Recognition of a PepSY-like domain by an antibody Fv

The surface covered by this antibody is a patch of strands and loops, bearing both charged and nonpolar side chains, on a putative beta-lactamase-inhibitor-like PepSY-like domain-containing protein from Bergeyella zoohelcum. All structures and binding effects described here are computed predictions, not experimental measurements.

Target sequence: MKKILITAMTLFVGVIFGQEGPIGFNQLPKNAQSFVNKYFGKGVVSTVIRDKEVSKIDYKVIMKDGTKITFDGRGNWDDVETKGYSVPAALIPVSIRNYVAQNYKGIQIVGIDKESYKYKIELSNRMDLEFNKQGKFIKIGD

Starting antibody: VH: QVQLVQSGAEVKKPGASVKVSCKAFGYTFTLYLIHWVRQAPGQGLEWVGWIYPGSGFTRYAQKFQGRVTMTRDTSISTAYMELSRLRSDDTAVYYCARRDVYLGYALDSWGQGTMVTVSS VL: DIQMTQSPSSVSASVGDRVTIACQASQYIDNDLNWYQQRPGKAPQLLIYAASRLQSGVPSRFSGSGSGTDFTLTINSLQPEDFATYYCQQDYTKRYTFGGGTKLEIK

Here is the predicted structure of the unmutated complex.
């Protein structure tokens, strides 16, 4: 599962330009605000962070329970990580949910990362699984 | 109540192998990874790796790659760690540990430890 | 792998003192940092998880703080049972790593 690398960029202490700072919830793209309200609820938000990298802007929403959601600069979500709770089922493609239910009985999905060509799924036991965009299993991730 | 009970102390000669067991009680064995951590006398804690008991899939620290093998027997809820080509600096207490889902991924349940002494 | 650096490696203190132990990660680890106490001859015991959350049964004189790369364990009003070795440990990656430990000795 991909972590937000904001502090890691500053630790490299290079000419790499990375700006991370808190913003208000209402400063998120409107579609990201709607997503948080629909699946998690605005009242459980702890912190909203805008992260400006060299070529893009990302947003991070941190919930009071430690759940983290990442949005791209257009407000489309690309990563959800919980602290041991199941990710809302609606966020997980049905084929992926079925695969995990069949092959990892009793184990929950606690993270999903949507990349350009694949889904990365984190399980509650810390294993990572990779699926293609059609929801077909590729491999156990590193 | 979660409990991890390990096999007894072992004395080995350099070049031999050792296999330490860890029997799990009080939970569904296949739902949680089992981690192995060692501690040389007077030294700090060193992570060795983990095993997923459901499939037997493992991940090892780079230092131990090629010398450690972790296995399990789900019928008796027991995990094993085997370390081969032992050297004197493998003398350590070897712990198994499991995480609690409600404490993030911290290791909240530890076995009592198994002393492995490697001497010529 | 992520290196975890603890300082100091040892500290001498008296009962009633306040002690602070530092832990630094070689890269960003969010708040994915745990603290363990180990008494001589015993297995480690979890004290603090997620940088600042106290494990059940841990006295309130223990506290943790920090995020990103710099973390601190603080023990207020040391008790005799607090003389032990303390370890930080990151769980940000699937390959856990521990700090080198800080031995807390009675002065």

Numbering is sequential along each chain. Antibody residues are marked VH or VL, and unmarked residues belong to the target. Each round modifies the parent, meaning the best design so far.

1. Consider VH R59Y, which replaces a CDR-H2 arginine that hydrogen-bonds to the backbone of Gly141. Predicted binding worsens greatly. The variant has no reliable pose to inspect, but tyrosine may lack the flexible reach that lets arginine meet this backbone.

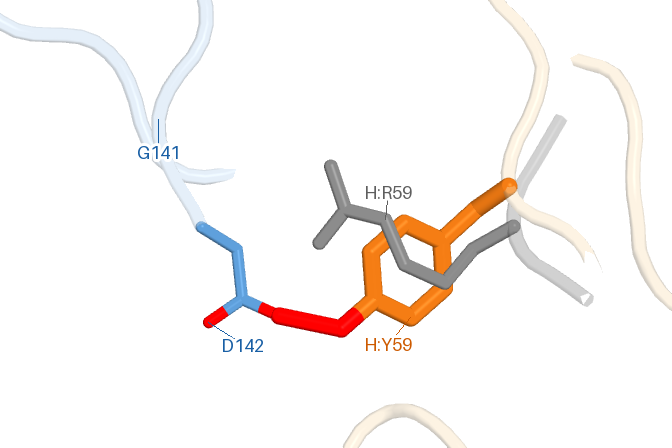
VH R59Y beside Gly141 and Asp142, with the old side chain gray, the new one orange and target residues blue. The close-ups each come from a single predicted structure, whose polar contacts are dashed; only those that persist from model to model count as bonds in the text.

2. VL T93S removes a methyl group from a CDR-L3 threonine that only grazes Arg126. The computed consequence for complex formation is a loss. The variant cannot be placed with confidence, and so marginal a contact does not explain the result.

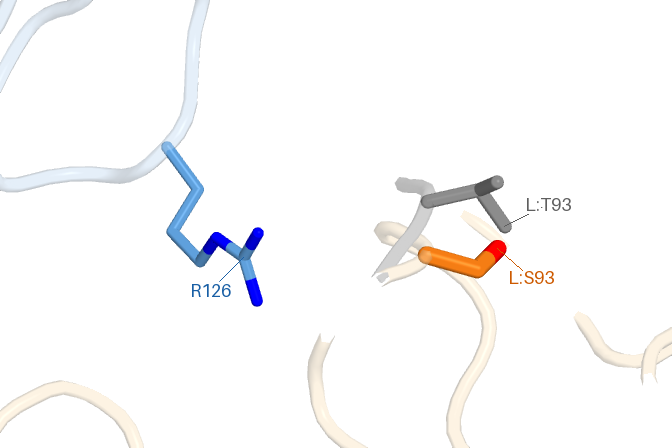
VL T93S beside target Arg126.

3. VH Y52R replaces a CDR-H2 ring lying against Tyr104, Ile107 and Met127. The variant is predicted to be far less able to bind. No dependable pose emerges, plausibly because this largely nonpolar patch offers little compensation for burying a charge.

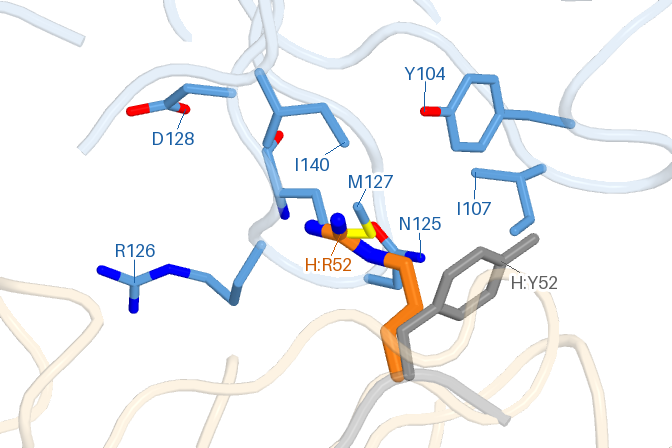
VH Y52R laid onto the parent's pose, near Tyr104, Ile107 and Met127.

4. VH L33M/Y105E and VL Y28Q alter residues that touch Asn125, Arg126 and Thr7, respectively. In this binder, the combination sharply reduces modelled binding. The bound arrangement becomes uncertain, and the loss cannot be assigned to any one replacement.

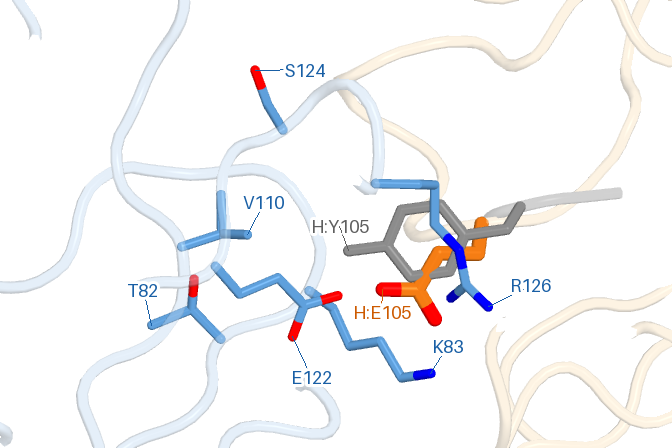
VH Y105E amid target residues including Lys83, Glu122 and Arg126.

5. VH Y105D exchanges a CDR-H3 ring resting on Arg126 for a short acid. With it, the binder is expected to bind more tightly, and the variant becomes the parent. VH Asp105 keeps the contact and adds a salt bridge to Arg126, which may account for the gain in this setting. The pose also shifts, parting VH Leu33 from Asn125, VL Asp30 from Lys68 and the VL Asp91 backbone from Arg126.

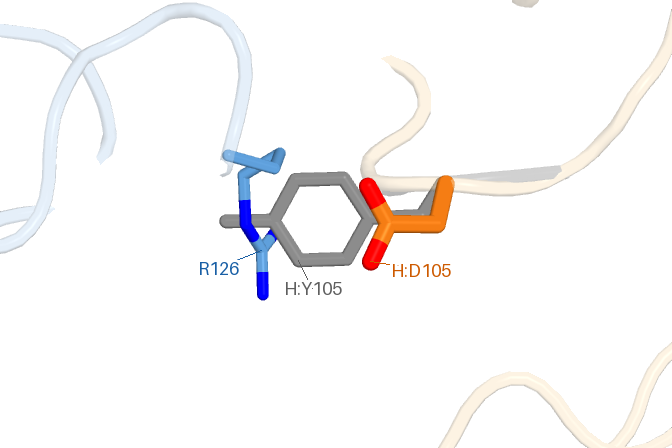
VH Y105D beside Arg126, with the old binder laid onto the new pose.

6. Consider VH R99M/D105Y with VL D91S. In the parent, VH Arg99 hydrogen-bonds to the Ser124 backbone and lies against Arg126, VH Asp105 pairs with Arg126, and VL Asp91 has no persistent contact. Predicted binding improves greatly, and all three replacements are carried forward. In a shifted pose, VH Met99, VH Tyr105, VH Leu33 and VH Trp50 surround Arg126, which also bonds to the VL Ser91 backbone. VH Leu33 trades Met127 for Asn125, and VH Arg59 releases Gly141. Removing a positive charge from beside Arg126 probably helps, although this round does not separate the contributions.

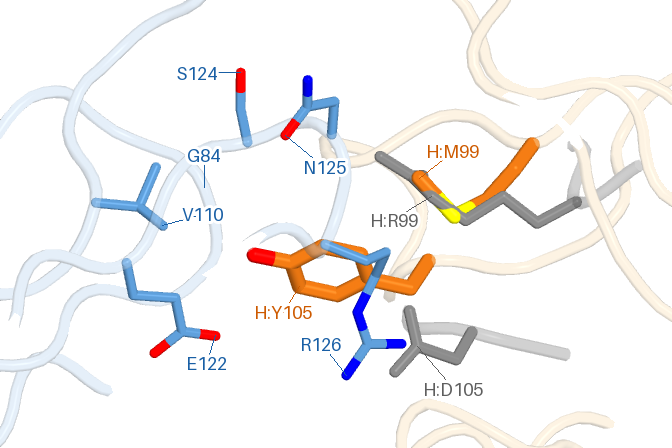
VH R99M/D105Y near Ser124, Asn125 and Arg126.

7. VH Y102W comes with VL D32E/Y96Q. VH Tyr102 brushes Gly84, Tyr85 and Gln108, VL Asp32 forms a salt bridge with Lys83, and VL Tyr96 hydrogen-bonds to Arg126. The predicted consequence is a large loss. VH Trp102 settles against Gly84, but both VL interactions vanish, and VH Leu33 and VH Trp50 leave Arg126. These losses seem to outweigh new bonds from VH Arg59 to Gly141 and Asp142.

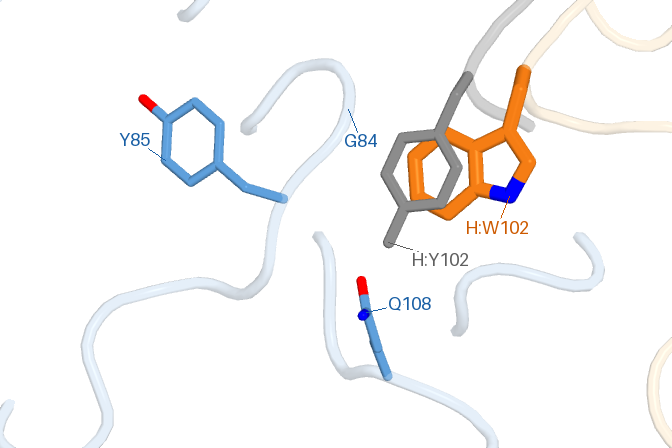
VH Y102W beside Gly84, Tyr85 and Gln108.

8. VH Y52V puts a small branched side chain in place of the ring that now spans Tyr104, Ile107, Asn125 and Met127. The variant is expected to be much less able to bind. Valine retains Asn125 and Met127 but loses Tyr104 and Ile107, suggesting that this position needs reach as well as nonpolar character.

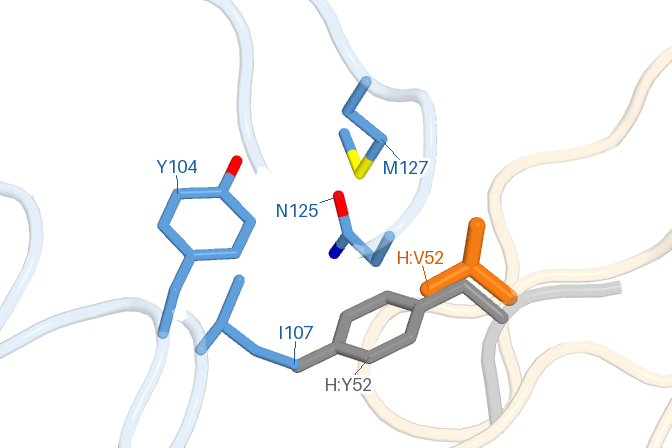
VH Y52V with Tyr104, Ile107, Asn125 and Met127.

9. VH W50E/V101Y is combined with VL K94Y. VH Trp50 touches Arg126, VH Val101 touches Ser124, and VL Lys94 lies along Arg126 while pairing with Asp128. In this binder, the set greatly reduces predicted binding. VH Tyr101 gains hydrogen bonds to the backbones of Gly84 and Tyr85, but VH Glu50 makes no lasting contact and VL Tyr94 merely skims Arg126. Uncovering Arg126 and losing the Asp128 salt bridge probably cost more than the new bonds return.

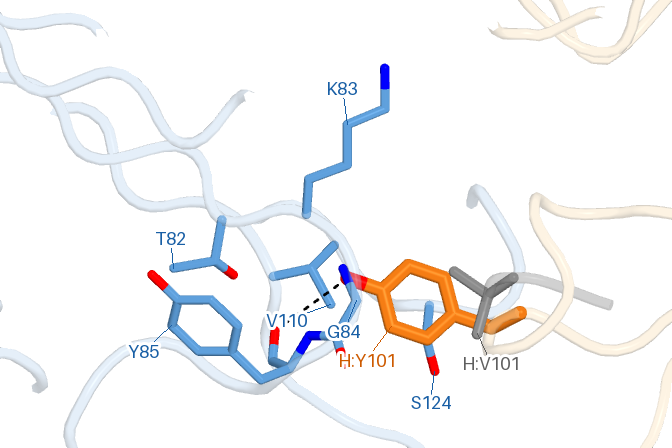
VH V101Y near Gly84, Tyr85, Val110 and Ser124.

10. VH L33W enlarges a CDR-H1 residue seated against Asn125 and Arg126. With it, the binder is expected to bind far less tightly. No trustworthy pose results, perhaps because the indole is too bulky for the space beside these residues.

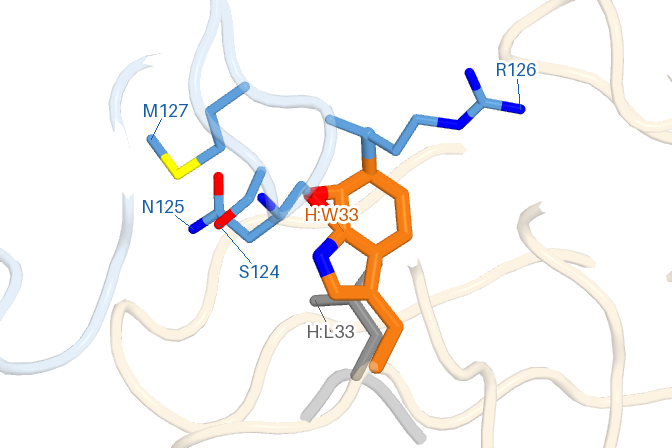
VH L33W beside Ser124, Asn125, Arg126 and Met127.

11. Consider VH Y105D again, now in the parent from round 6, where the ring also rests on Arg126. Predicted binding worsens greatly, so tyrosine stays. The salt bridge forms as before, but the pose shifts, VH Leu33 and VH Trp50 lose Arg126, and VH Leu33 also loses Asn125. The acid may have been useful in offsetting VH Arg99, whereas alongside VH Met99 it disrupts a better-packed arrangement. The value of a salt bridge appears to depend on its neighbours.

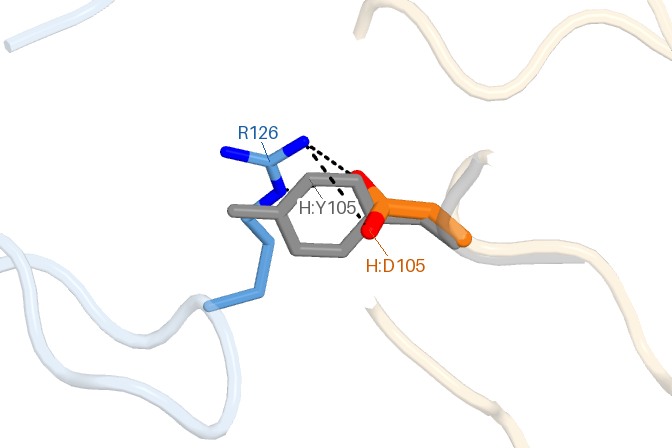
VH Y105D and Arg126, with the parent from round 6 laid onto the variant's pose.

12. VH L33N swaps the leucine touching Asn125 and Arg126 for an amide of similar size. The computed consequence is a gain, and the variant becomes the parent. VH Asn33 gives up Arg126 but stays against Asn125 and hydrogen-bonds to its backbone, while VH Met99 also reaches Asn125. A compact polar group probably satisfies backbone that leucine could only cover.

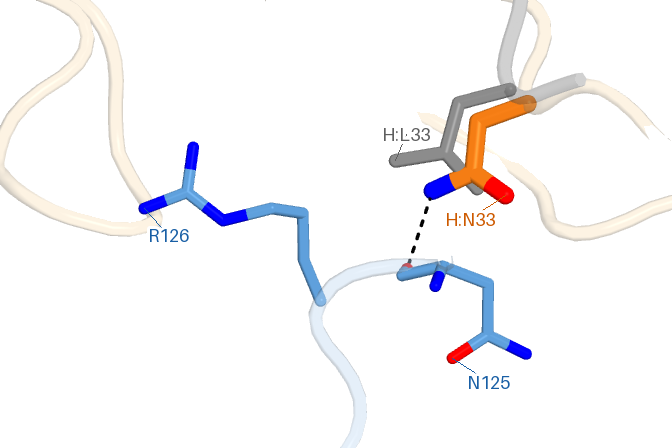
VH L33N beside Asn125 and Arg126.

13. VH Y52F/Y105H and VL D32G alter, respectively, the ring on the Tyr104 patch, the ring on Arg126 and the acid paired with Lys83. The variant is predicted to be less able to bind. VH Phe52 loses Met127, VH His105 still touches Arg126, and VL Gly32 has no stable partner. The missing salt bridge is a plausible cause, though it is not tested alone.

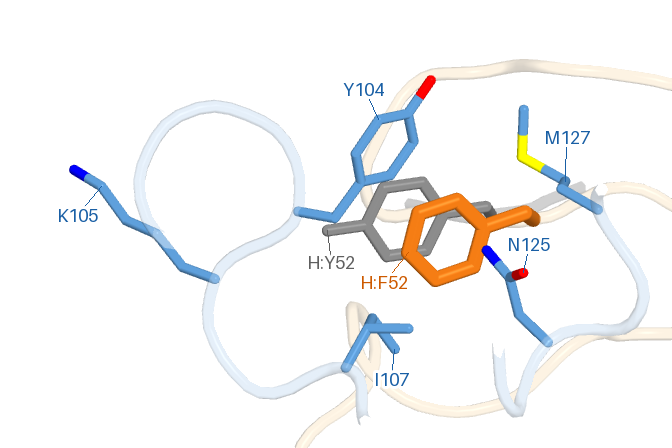
VH Y52F, one of this round's replacements, near Tyr104, Ile107, Asn125 and Met127.

14. VH Y52F alone removes the hydroxyl from the ring contacting Tyr104, Ile107, Asn125 and Met127. In this binder, it leaves modelled binding about the same, and the parent is retained. Phenylalanine keeps all but Met127, so the ring appears to matter more than its hydroxyl. The loss in round 13 therefore probably involves one or both of the other replacements.

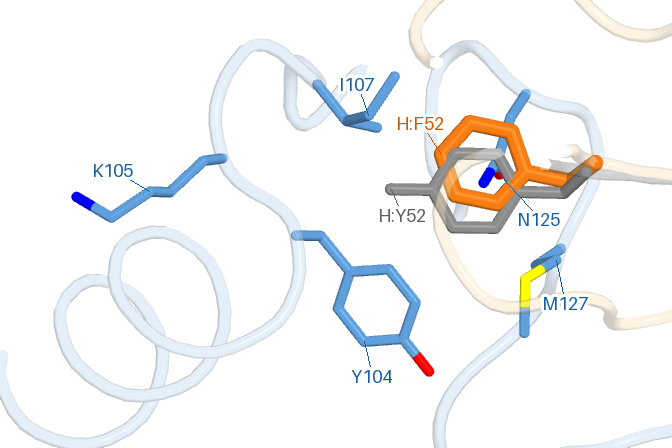
VH Y52F alone, near Tyr104, Ile107, Asn125 and Met127.

15. VH Y102L replaces a CDR-H3 tyrosine in glancing contact with Gly84 and Gln108. With it, the binder is expected to bind about as tightly, and the parent stands. Leucine lies against Gly84 and Tyr85, but this packing apparently adds little.

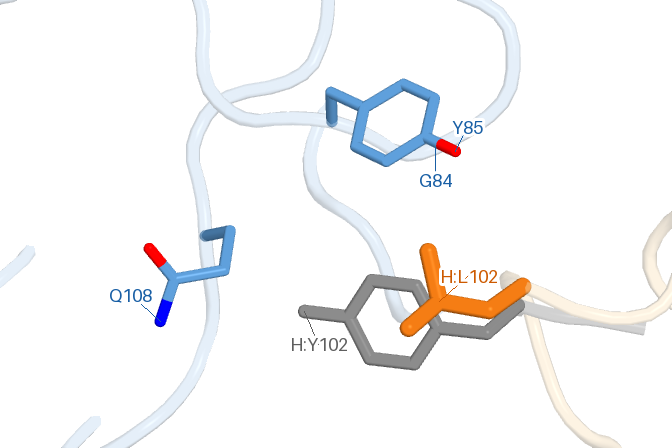
VH Y102L beside Gly84, Tyr85 and Gln108.

The best design overall is that of round 12. It differs from the start by VH L33N/R99M and VL D91S, has a confidently modelled interface and is predicted to bind far better.

Final antibody: VH: QVQLVQSGAEVKKPGASVKVSCKAFGYTFTLYNIHWVRQAPGQGLEWVGWIYPGSGFTRYAQKFQGRVTMTRDTSISTAYMELSRLRSDDTAVYYCARMDVYLGYALDSWGQGTMVTVSS VL: DIQMTQSPSSVSASVGDRVTIACQASQYIDNDLNWYQQRPGKAPQLLIYAASRLQSGVPSRFSGSGSGTDFTLTINSLQPEDFATYYCQQSYTKRYTFGGGTKLEIK

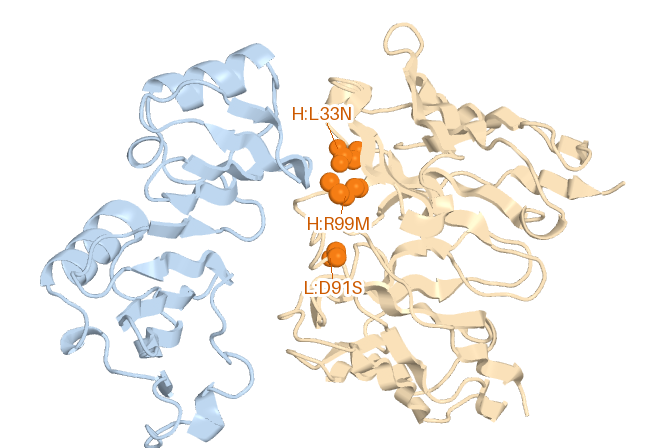
The final complex, with the target pale blue, the binder pale orange and side chains that differ from the start as orange spheres.

The predictions favor a binder that encloses Arg126. Aromatic and nonpolar side chains at VH Trp50, VH Met99 and VH Tyr105 cover it, while VL Tyr96 and the backbones of VL Ser91 and VL Tyr92 supply hydrogen bonds. Nearby, they favor a small amide at VH position 33 for the Asn125 backbone, and an aromatic ring, tyrosine or phenylalanine, at VH position 52 for Tyr104 and Ile107. VH Phe57 covers Met127 and Ile140, and VH Arg59 reaches the backbone of the target's C-terminus. Complementary charges complete the modelled interface, with VL Asp30 and VL Asp32 facing the Lys68 and Lys83 region and VL Lys94 facing Asp128. VH position 102 accepts either tyrosine or leucine.

The predictions disfavor a positive charge or a short side chain at VH position 52, great bulk at VH position 33, tyrosine at VH position 59 and serine at VL position 93. They also disfavor combinations that surrender the VL salt bridges, and an acid at VH position 105 once Arg126 is well enclosed.